# Swapping side chains on a minibinder against a cupin protein

The target is a Cupin type-2 domain-containing protein from leotiomyceta.

Target sequence: MSTLQPPRHPDTNLVITGHNTNGTTTILSKTQPESHPVGDGTHINPLFSSSTFPADISQTIISPPDLDDGNKGSFFTTYDIPPSYTGPQHRSVTIDHVIVTKGRVVLTLGDGARVELKEGDTVVQRGTMHAWSNESGEWARLVSVLMPARPISIGSGEELGAVWPF

Starting binder: MSKEEIREKGIRYLRRLRKYFLRYKRHKDEKAKEEAFKILDQMKEDFKDHDELMEYVNKAEEDLKNGGGLMLLLMMAFYMVLQNV

Co-folded model of the target and the binder:
């Protein structure tokens, strides 16, 4: 690991809106949620989650984001990837809407197909085996919303479930 | 314990921890939450001499006390550290 690695990009700001009991609009919160190191050099910043679909937008008290809500309703997060990083192959039974907001990344699918993505590029990750990598010298950032999906059935009748490295 | 033994044992703990944690989160099974805490206690004993592994065991325990919203992330972090033992 380089001793001159650049600093991670500043954490994003988050505005959450809602309604008062009389139906008028309000700003429920303005925060700068803190990213959490994953242990491999990457950081995740959970921004918001909803435990149902459709979402319940009537709540005035915002619960902390819960990663498992990506399997029930939705999970909204950023993901910071350090320079010279290769992530593990994995699969979740979700549909992930992803935007590269900083730097560049490589998406590698289970069959080895590579897609180079730069700032402003988008991905719809439909439950495929994949890994994220950053082959550049700068931090990259993904912003994503994960939502539950139905598993794909293959010819044997087997459903393709989640694949964790453990 | 050898490096391979540490990795194998750590992975077995993670599989058990994930099983009980998801039972708790998805089925509101409070007994499964208790089992997850017992697994974390076992991990503390077995990995007490491995500071970096212990860091994530302690973080996972604290997160579970607070509802477990980051548990899967912390288990992934433990796994990644485990690969570099």
């Amino acid at each position: 690991m380089s001793t001159l690695q650049p600093p991670r990009h500043p954490d994003t700001n988050l505005v959450i809106t809602g309604h008062n009991t009389n139906g008028t609009t309000t700003i429920l919160s303005k925060t700068q949620p803190e990213s959490h190191p994953v242990g491999d050099g990457t950081h995740i910043n959970p921004l918001f989650s909803s435990s149902t679909f459709p979402a319940d937008i009537s709540q005035t008290i915002i619960s902390p984001p819960d990663l498992d809500d990506g399997n029930k309703g939705s999970f909204f997060t950023t993901y910071d990837i350090p320079p010279s990083y290769t992530g593990p192959q994995h699969r979740s039974v979700t549909i992930d809407h992803v935007i590269v907001t900083k730097g560049r990344v490589v998406l590698t699918l289970g069959d080895g197909a590579r897609v180079e993505l730069k700032e402003g590029d988008t991905v719809v990750q439909r439950g495929t085996m994949h890994a994220w990598s950053n082959e550049s010298g700068e931090w990259a950032r993904l912003v994503s919303v994960l939502m539950p999906a139905r598993p794909i059935s293959i010819g044997s009748g087997e459903e393709l479930g989640a694949v964790w490295p453990f | 314990m050898s490096k391979e033994e540490i990795r194998e044992k750590g992975i077995r703990y993670l599989r058990r921890l994930r099983k009980y944690f998801l039972r708790y989160k998805r089925h509101k099974d409070e007994k499964a939450k208790e089992e997850a805490f017992k697994i974390l206690d076992q991990m503390k004993e077995d990995f007490k001499d491995h500071d970096e592994l212990m860091e994530y065991v302690n973080k996972a325990e604290e997160d579970l006390k607070n509802g477990g919203g980051l548990m899967l992330l912390l288990m992934m972090a433990f796994y990644m550290v485990l690969q570099n033992v």

Every structure and outcome here reflects a computer model's prediction of the interface, not a laboratory measurement.

## Trial 1: Y79M

Due to Y79M, the predicted interaction is undermined. In the starting binder, our initial template, Y79 on helix 4 lies against target P165 and F166. Methionine reaches only F166, and binder R18 loses its hydrogen bond to that residue's backbone. A broad aromatic ring probably covers the proline and phenylalanine better than a thin, flexible chain. Y79 stays.

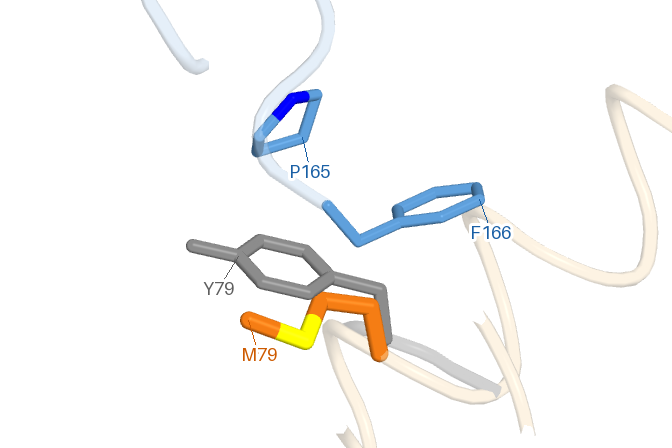
Y79M beside target P165 and F166, with the old side chain gray, the new one orange and target residues blue. In every panel, a dashed line is a polar contact in that particular model; a bond that most other predictions lack is treated as absent in the text.

## Trial 2: E52K

The E52K variant shows no predicted gain or loss. Neither side chain at this helix 3 position holds a steady contact with the target, which may be why reversing the charge matters so little. Binder R18's hydrogen bond to target F166 disappears here too, so that loss alone need not signal a weaker design. The template is unchanged.

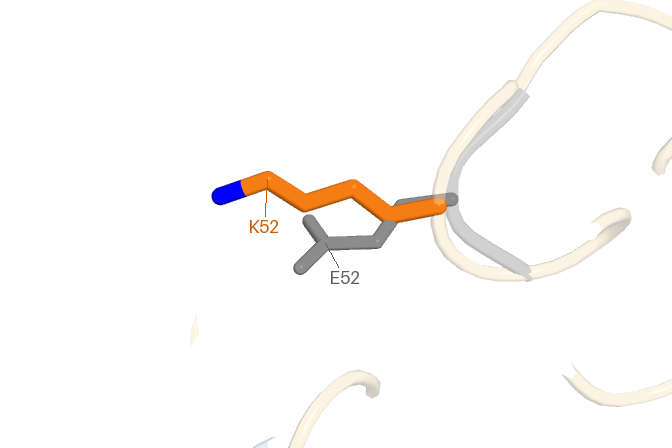
E52K, with no target residue near enough to be drawn.

## Trial 3: L70P

After L70P, the binder is predicted to bind more loosely. L70, in the loop before helix 4, rests on target H36, whereas proline only grazes target L67. Binder Y56 also leaves target V38 and G39, and the R18 hydrogen bond goes, although binder K25 gains a salt bridge to target D68. Proline's short reach and constrained backbone may both suit this loop poorly. L70 stays.

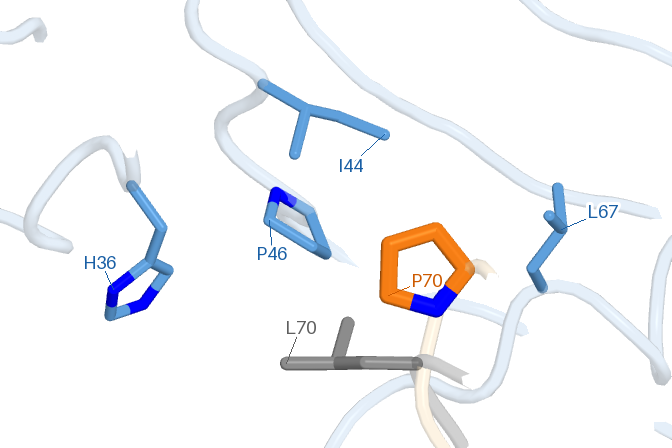
L70P with target H36, I44, P46 and L67.

## Trial 4: R18Q+G69E+L72K

Against the template, R18Q+G69E+L72K loses on predicted binding. The variant has no reliably predicted pose, so only the old contacts can be read. Binder R18 on helix 1 lies against target W164 and F166, loop residue G69 makes a backbone hydrogen bond with target L67, and L72 on helix 4 touches target L67 and W164.

Placing glutamate near the target's acidic loop could be costly, as could placing lysine against nonpolar side chains, but the three swaps cannot be separated. None is kept.

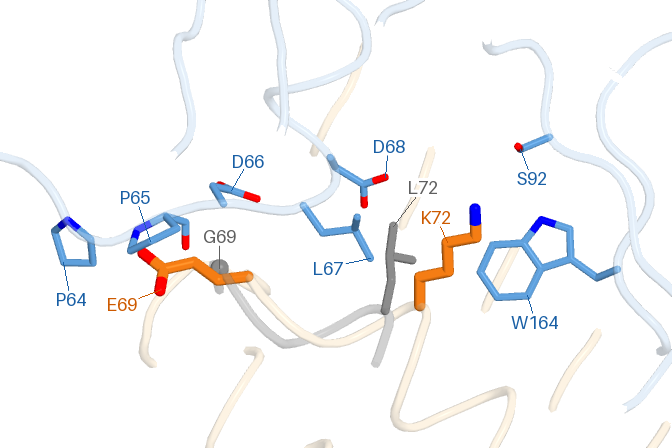
L72K and G69E with nearby target residues, including D66, L67, D68 and W164.

## Trial 5: L72Q

In silico, L72Q should not appreciably alter affinity for the target. Leucine's contacts with target L67 and W164 give way to a hydrogen bond from glutamine to target D68, and binder R18 again loses its hydrogen bond. Position 72 can reach both nonpolar and acidic groups, so the new polar contact may roughly repay the lost packing. The template keeps leucine.

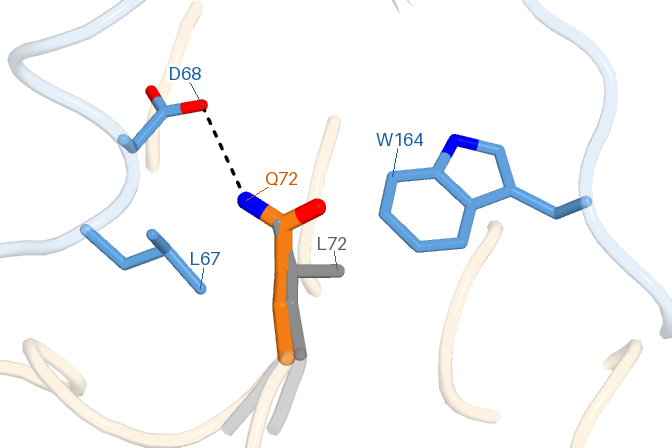
L72Q with target L67, D68 and W164.

## Trial 6: K25F

Due to K25F, the predicted interaction is severely undermined. K25 on helix 1 forms a salt bridge with target D66 and a backbone hydrogen bond to target K72. With phenylalanine, the model cannot place the binder with confidence. A plausible reading is that the swap removes a charge partner and leaves a bulky, greasy ring facing aspartates. K25 stays.

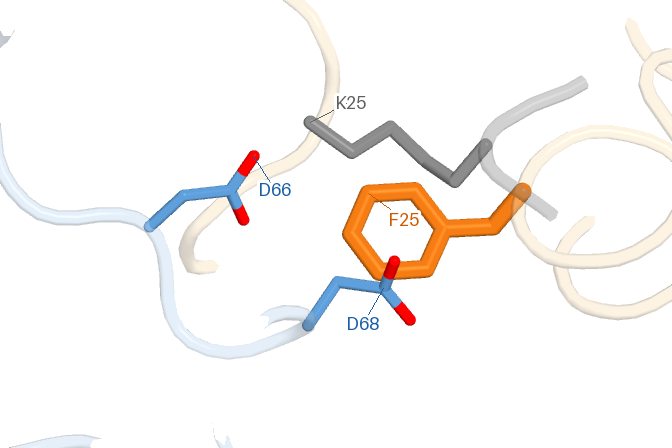
K25F near target D66 and D68.

## Trial 7: K25V

The K25V variant is dropped, as it is predicted to bind the target worse. Valine only brushes target D68 and cannot replace lysine's salt bridge to target D66. With both a large and a small nonpolar residue faring worse here, the likely common cause is the loss of a long, positively charged side chain.

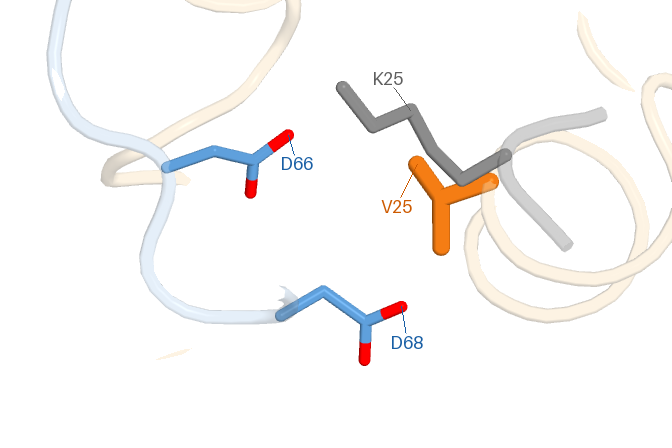
K25V near target D66 and D68.

## Trial 8: L14Y

After L14Y, the binder is expected to hold the target less tightly. L14 on helix 1 sits against target F166, which tyrosine scarcely reaches. Binder R18 also loses its packing on target W164 and F166 along with its hydrogen bond, while binder L73 picks up target H36. The larger ring may disturb how helix 1 meets the target's aromatic tail. L14 stays.

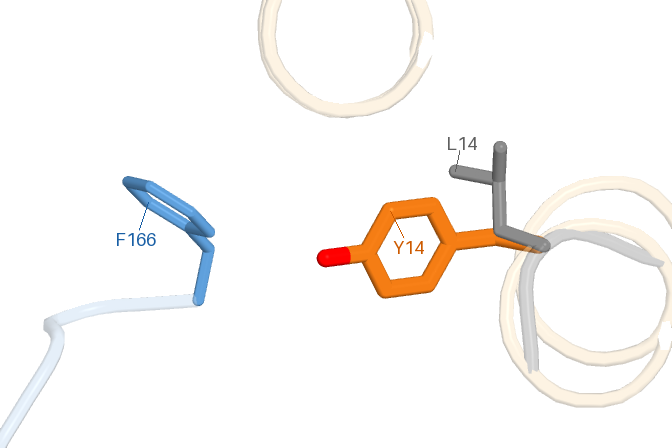
L14Y beside target F166, with the old binder laid onto the new pose.

## Trial 9: M80N

Against the template, M80N wins on predicted binding. M80 on helix 4 lies against target D40 and P88. Asparagine instead hydrogen-bonds to the backbone of target V38 and nestles against G39 and D40. Binder L73 gains target H36 and binder M76 gains target V38, while binder Y56 lets go of target V38 and G39.

A short amide probably suits this loop, with its exposed backbone and aspartate, better than methionine does. The M80N design becomes the template.

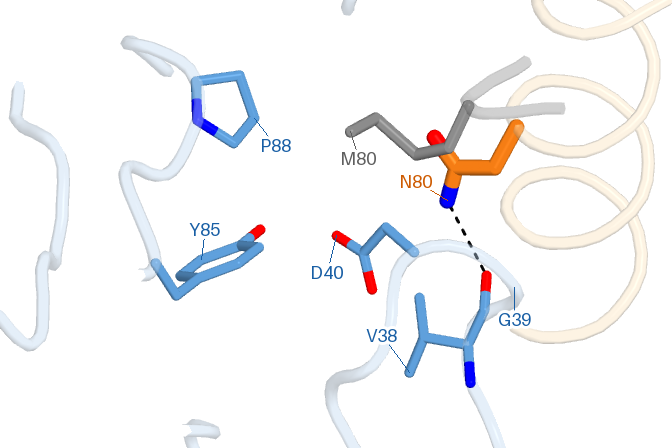
M80N with target V38, G39, D40, Y85 and P88.

## Trial 10: Y56A+L72M+A77G

In silico, Y56A+L72M+A77G should raise affinity for the target. Position 56 on helix 3 has no steady target contact before or after. In this template L72 only skims target L67 and D68, whereas methionine settles against target W164 and F166. A77 on helix 4 rests on target V38, while glycine makes just light contact with V38 and D40.

Elsewhere, binder K59 gains target P37, and binder L70 gains target H36 and I44. The contacts that binder L73 and M76 gained in trial 9 are lost, as is binder N80's hydrogen bond to target V38. Flexible methionine may fit the aromatic rings well, and the smaller residues may let the surfaces settle together, but no single swap can claim the gain. All three enter the template.

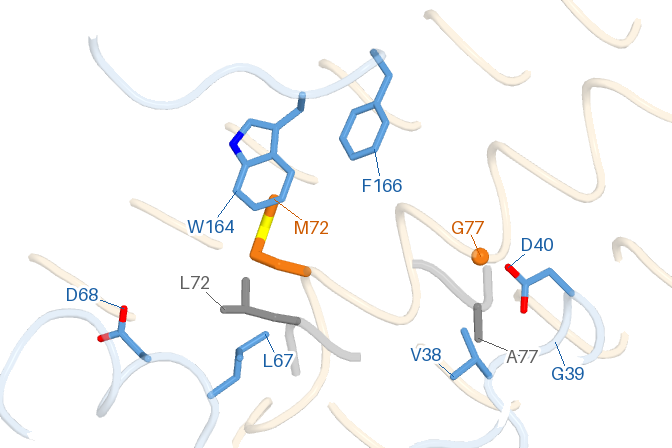
L72M and A77G with nearby target residues, including V38, D40, W164 and F166.

## Trial 11: G77W

Due to G77W, the modelled interaction is weakened. Tryptophan presses on target V38, which glycine hardly touched, and the pose shifts. Binder L70 trades target I44 for L67, binder L73 regains target H36, and binder N80 recovers its hydrogen bond to target V38. However, binder K59 leaves target P37 and the R18 hydrogen bond is lost. The ring probably needs more room than this spot offers. G77 stays.

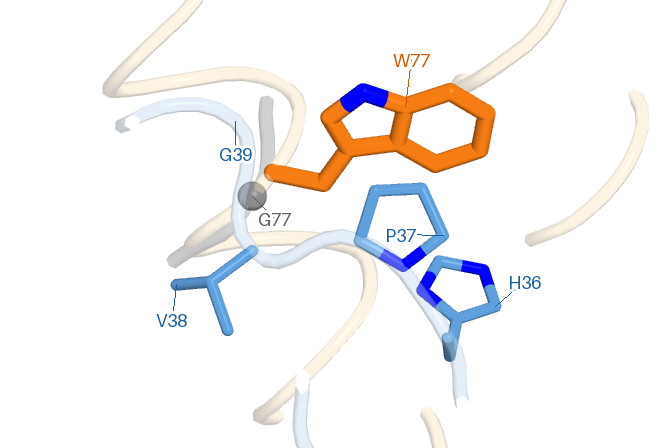
G77W with target H36, P37, V38 and G39, the old binder laid onto the new pose.

## Trial 12: R18E+G69F+M75V

The R18E+G69F+M75V variant is dropped, with weaker binding predicted. Glutamate at 18 hydrogen-bonds to target W164 and still touches F166, but lacks arginine's bond to the F166 backbone. F69 keeps the backbone hydrogen bond with target L67 and adds packing on P64 and D66. V75 on helix 4 touches target F166 as methionine did, though binder M76 loses that contact.

The added contacts do not rescue the design. Bringing a negative charge near the target's C-terminal carboxylate could contribute, but the cause is unresolved.

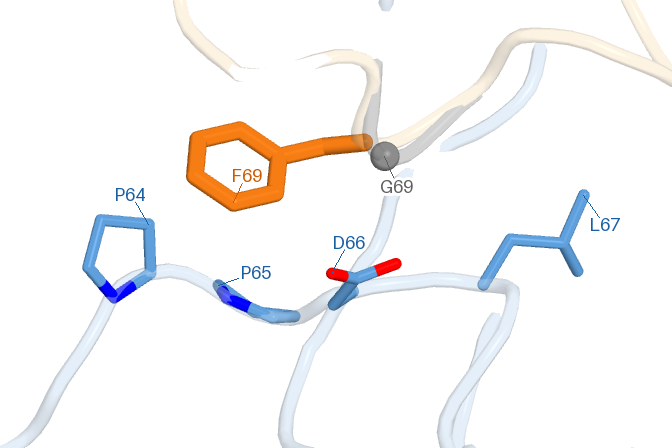
G69F with target P64, P65, D66 and L67.

## Trial 13: M72Q

After M72Q, the binder is predicted to bind more loosely. Glutamine hydrogen-bonds to target D68 and keeps contact with W164, but both it and binder M76 lose target F166. Glutamine tied with leucine in trial 5, yet falls behind methionine in this template. The difference may be that methionine has packing on F166 to lose, which leucine lacked. M72 stays.

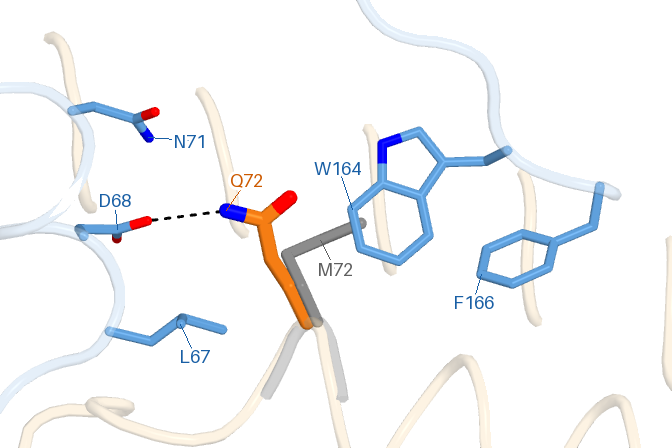
M72Q with target L67, D68, N71, W164 and F166.

## Trial 14: V81N

Against the template, V81N loses on computed binding. V81 on helix 4 touches target D40. Asparagine keeps that contact and adds a hydrogen bond to the backbone of target G39, so the contacts do not explain the result. What helped at the neighboring position does not transfer, and V81 stays.

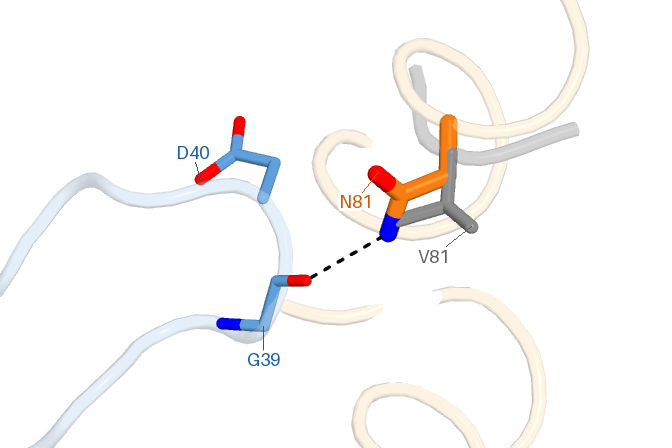
V81N with target G39 and D40.

## Trial 15: L14P+R26K+M75L

In silico, L14P+R26K+M75L should lower affinity for the target. P14 and L75 both still touch target F166, and position 26 on helix 1 has no steady contact with either side chain in this template. Binder F21 and G69 gain contacts with target D68, but binder D63 comes close to that same negative charge, and binder Y79 loses target P88.

Proline may distort helix 1, since it cannot donate a backbone hydrogen bond, although this trial does not isolate it. None of the swaps is kept.

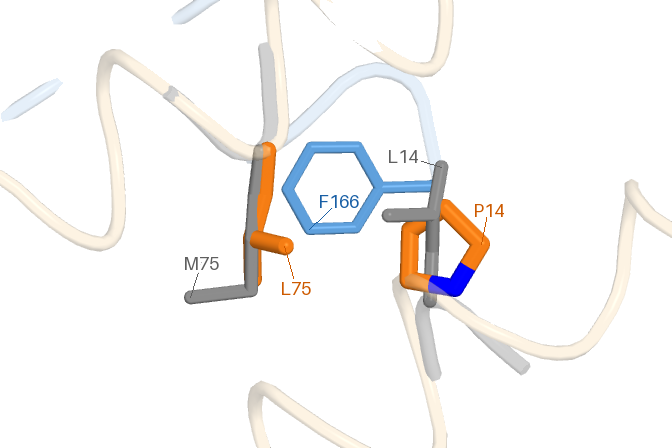
L14P and M75L around target F166.

## Trial 16: K59L

Due to K59L, the predicted interaction is reinforced. K59 on helix 3 touches target P37, while leucine covers both P37 and V38. Binder L70 also gains target L67. Lysine had no salt bridge here to give up, and a branched hydrocarbon probably matches the proline and valine better. K59L joins the template.

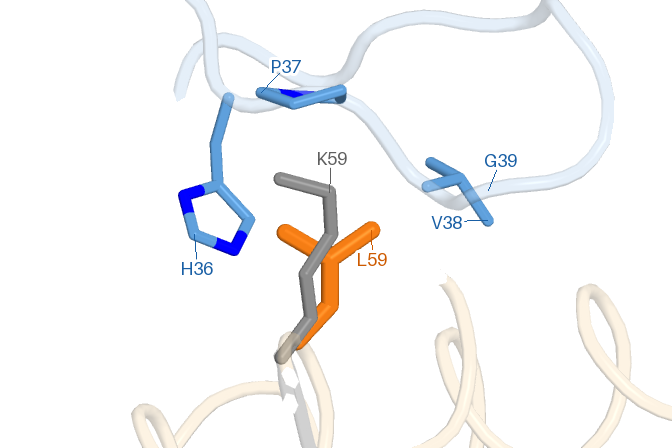
K59L with target H36, P37, V38 and G39.

## The resulting design

The best design carries Y56A+K59L+L72M+A77G+M80N. It is predicted to bind far better than the starting binder, and its interface is modelled with confidence.

Final binder: MSKEEIREKGIRYLRRLRKYFLRYKRHKDEKAKEEAFKILDQMKEDFKDHDELMEAVNLAEEDLKNGGGLMMLLMMGFYNVLQNV

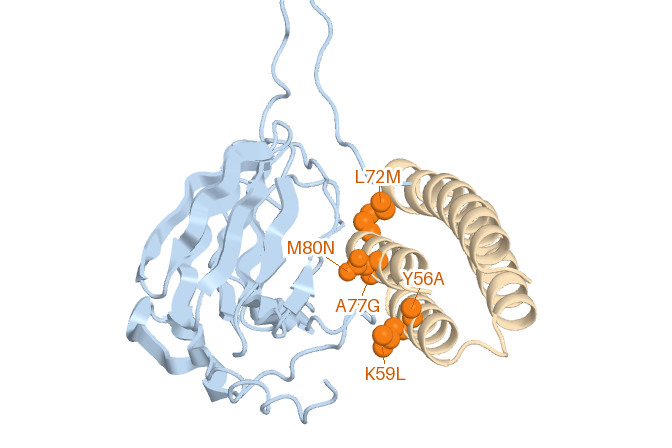
The whole final complex, with the target pale blue, the binder pale orange and side chains that differ from the start as orange spheres.

## What this target wants from a binder

Around the target's W164, P165 and F166 tail, the predictions favor broad, largely nonpolar cover from binder L14, R18, M72, M75, M76 and Y79. Leucine is preferred to tyrosine at 14, tyrosine to methionine at 79, and methionine to glutamine at 72. R18 and M75 were changed only in combinations, so their individual importance is less certain.

At the target's acidic D66 and D68 loop, the predictions favor lysine at binder position 25, alongside backbone hydrogen bonds from binder residues 69 to 71. On the nonpolar surface of target P37, V38, I44 and P46, they favor leucines at binder positions 59 and 70, with L73 and L74 also in contact. Near target D40, they favor a small residue at binder position 77, valine at 81 and asparagine at 80, which in the final model hydrogen-bonds to target D40, Y85 and the T86 backbone.

The predictions argue against nonpolar replacements for binder K25, proline at 70, a bulky ring at 77, and treating an extra hydrogen bond as a gain in itself.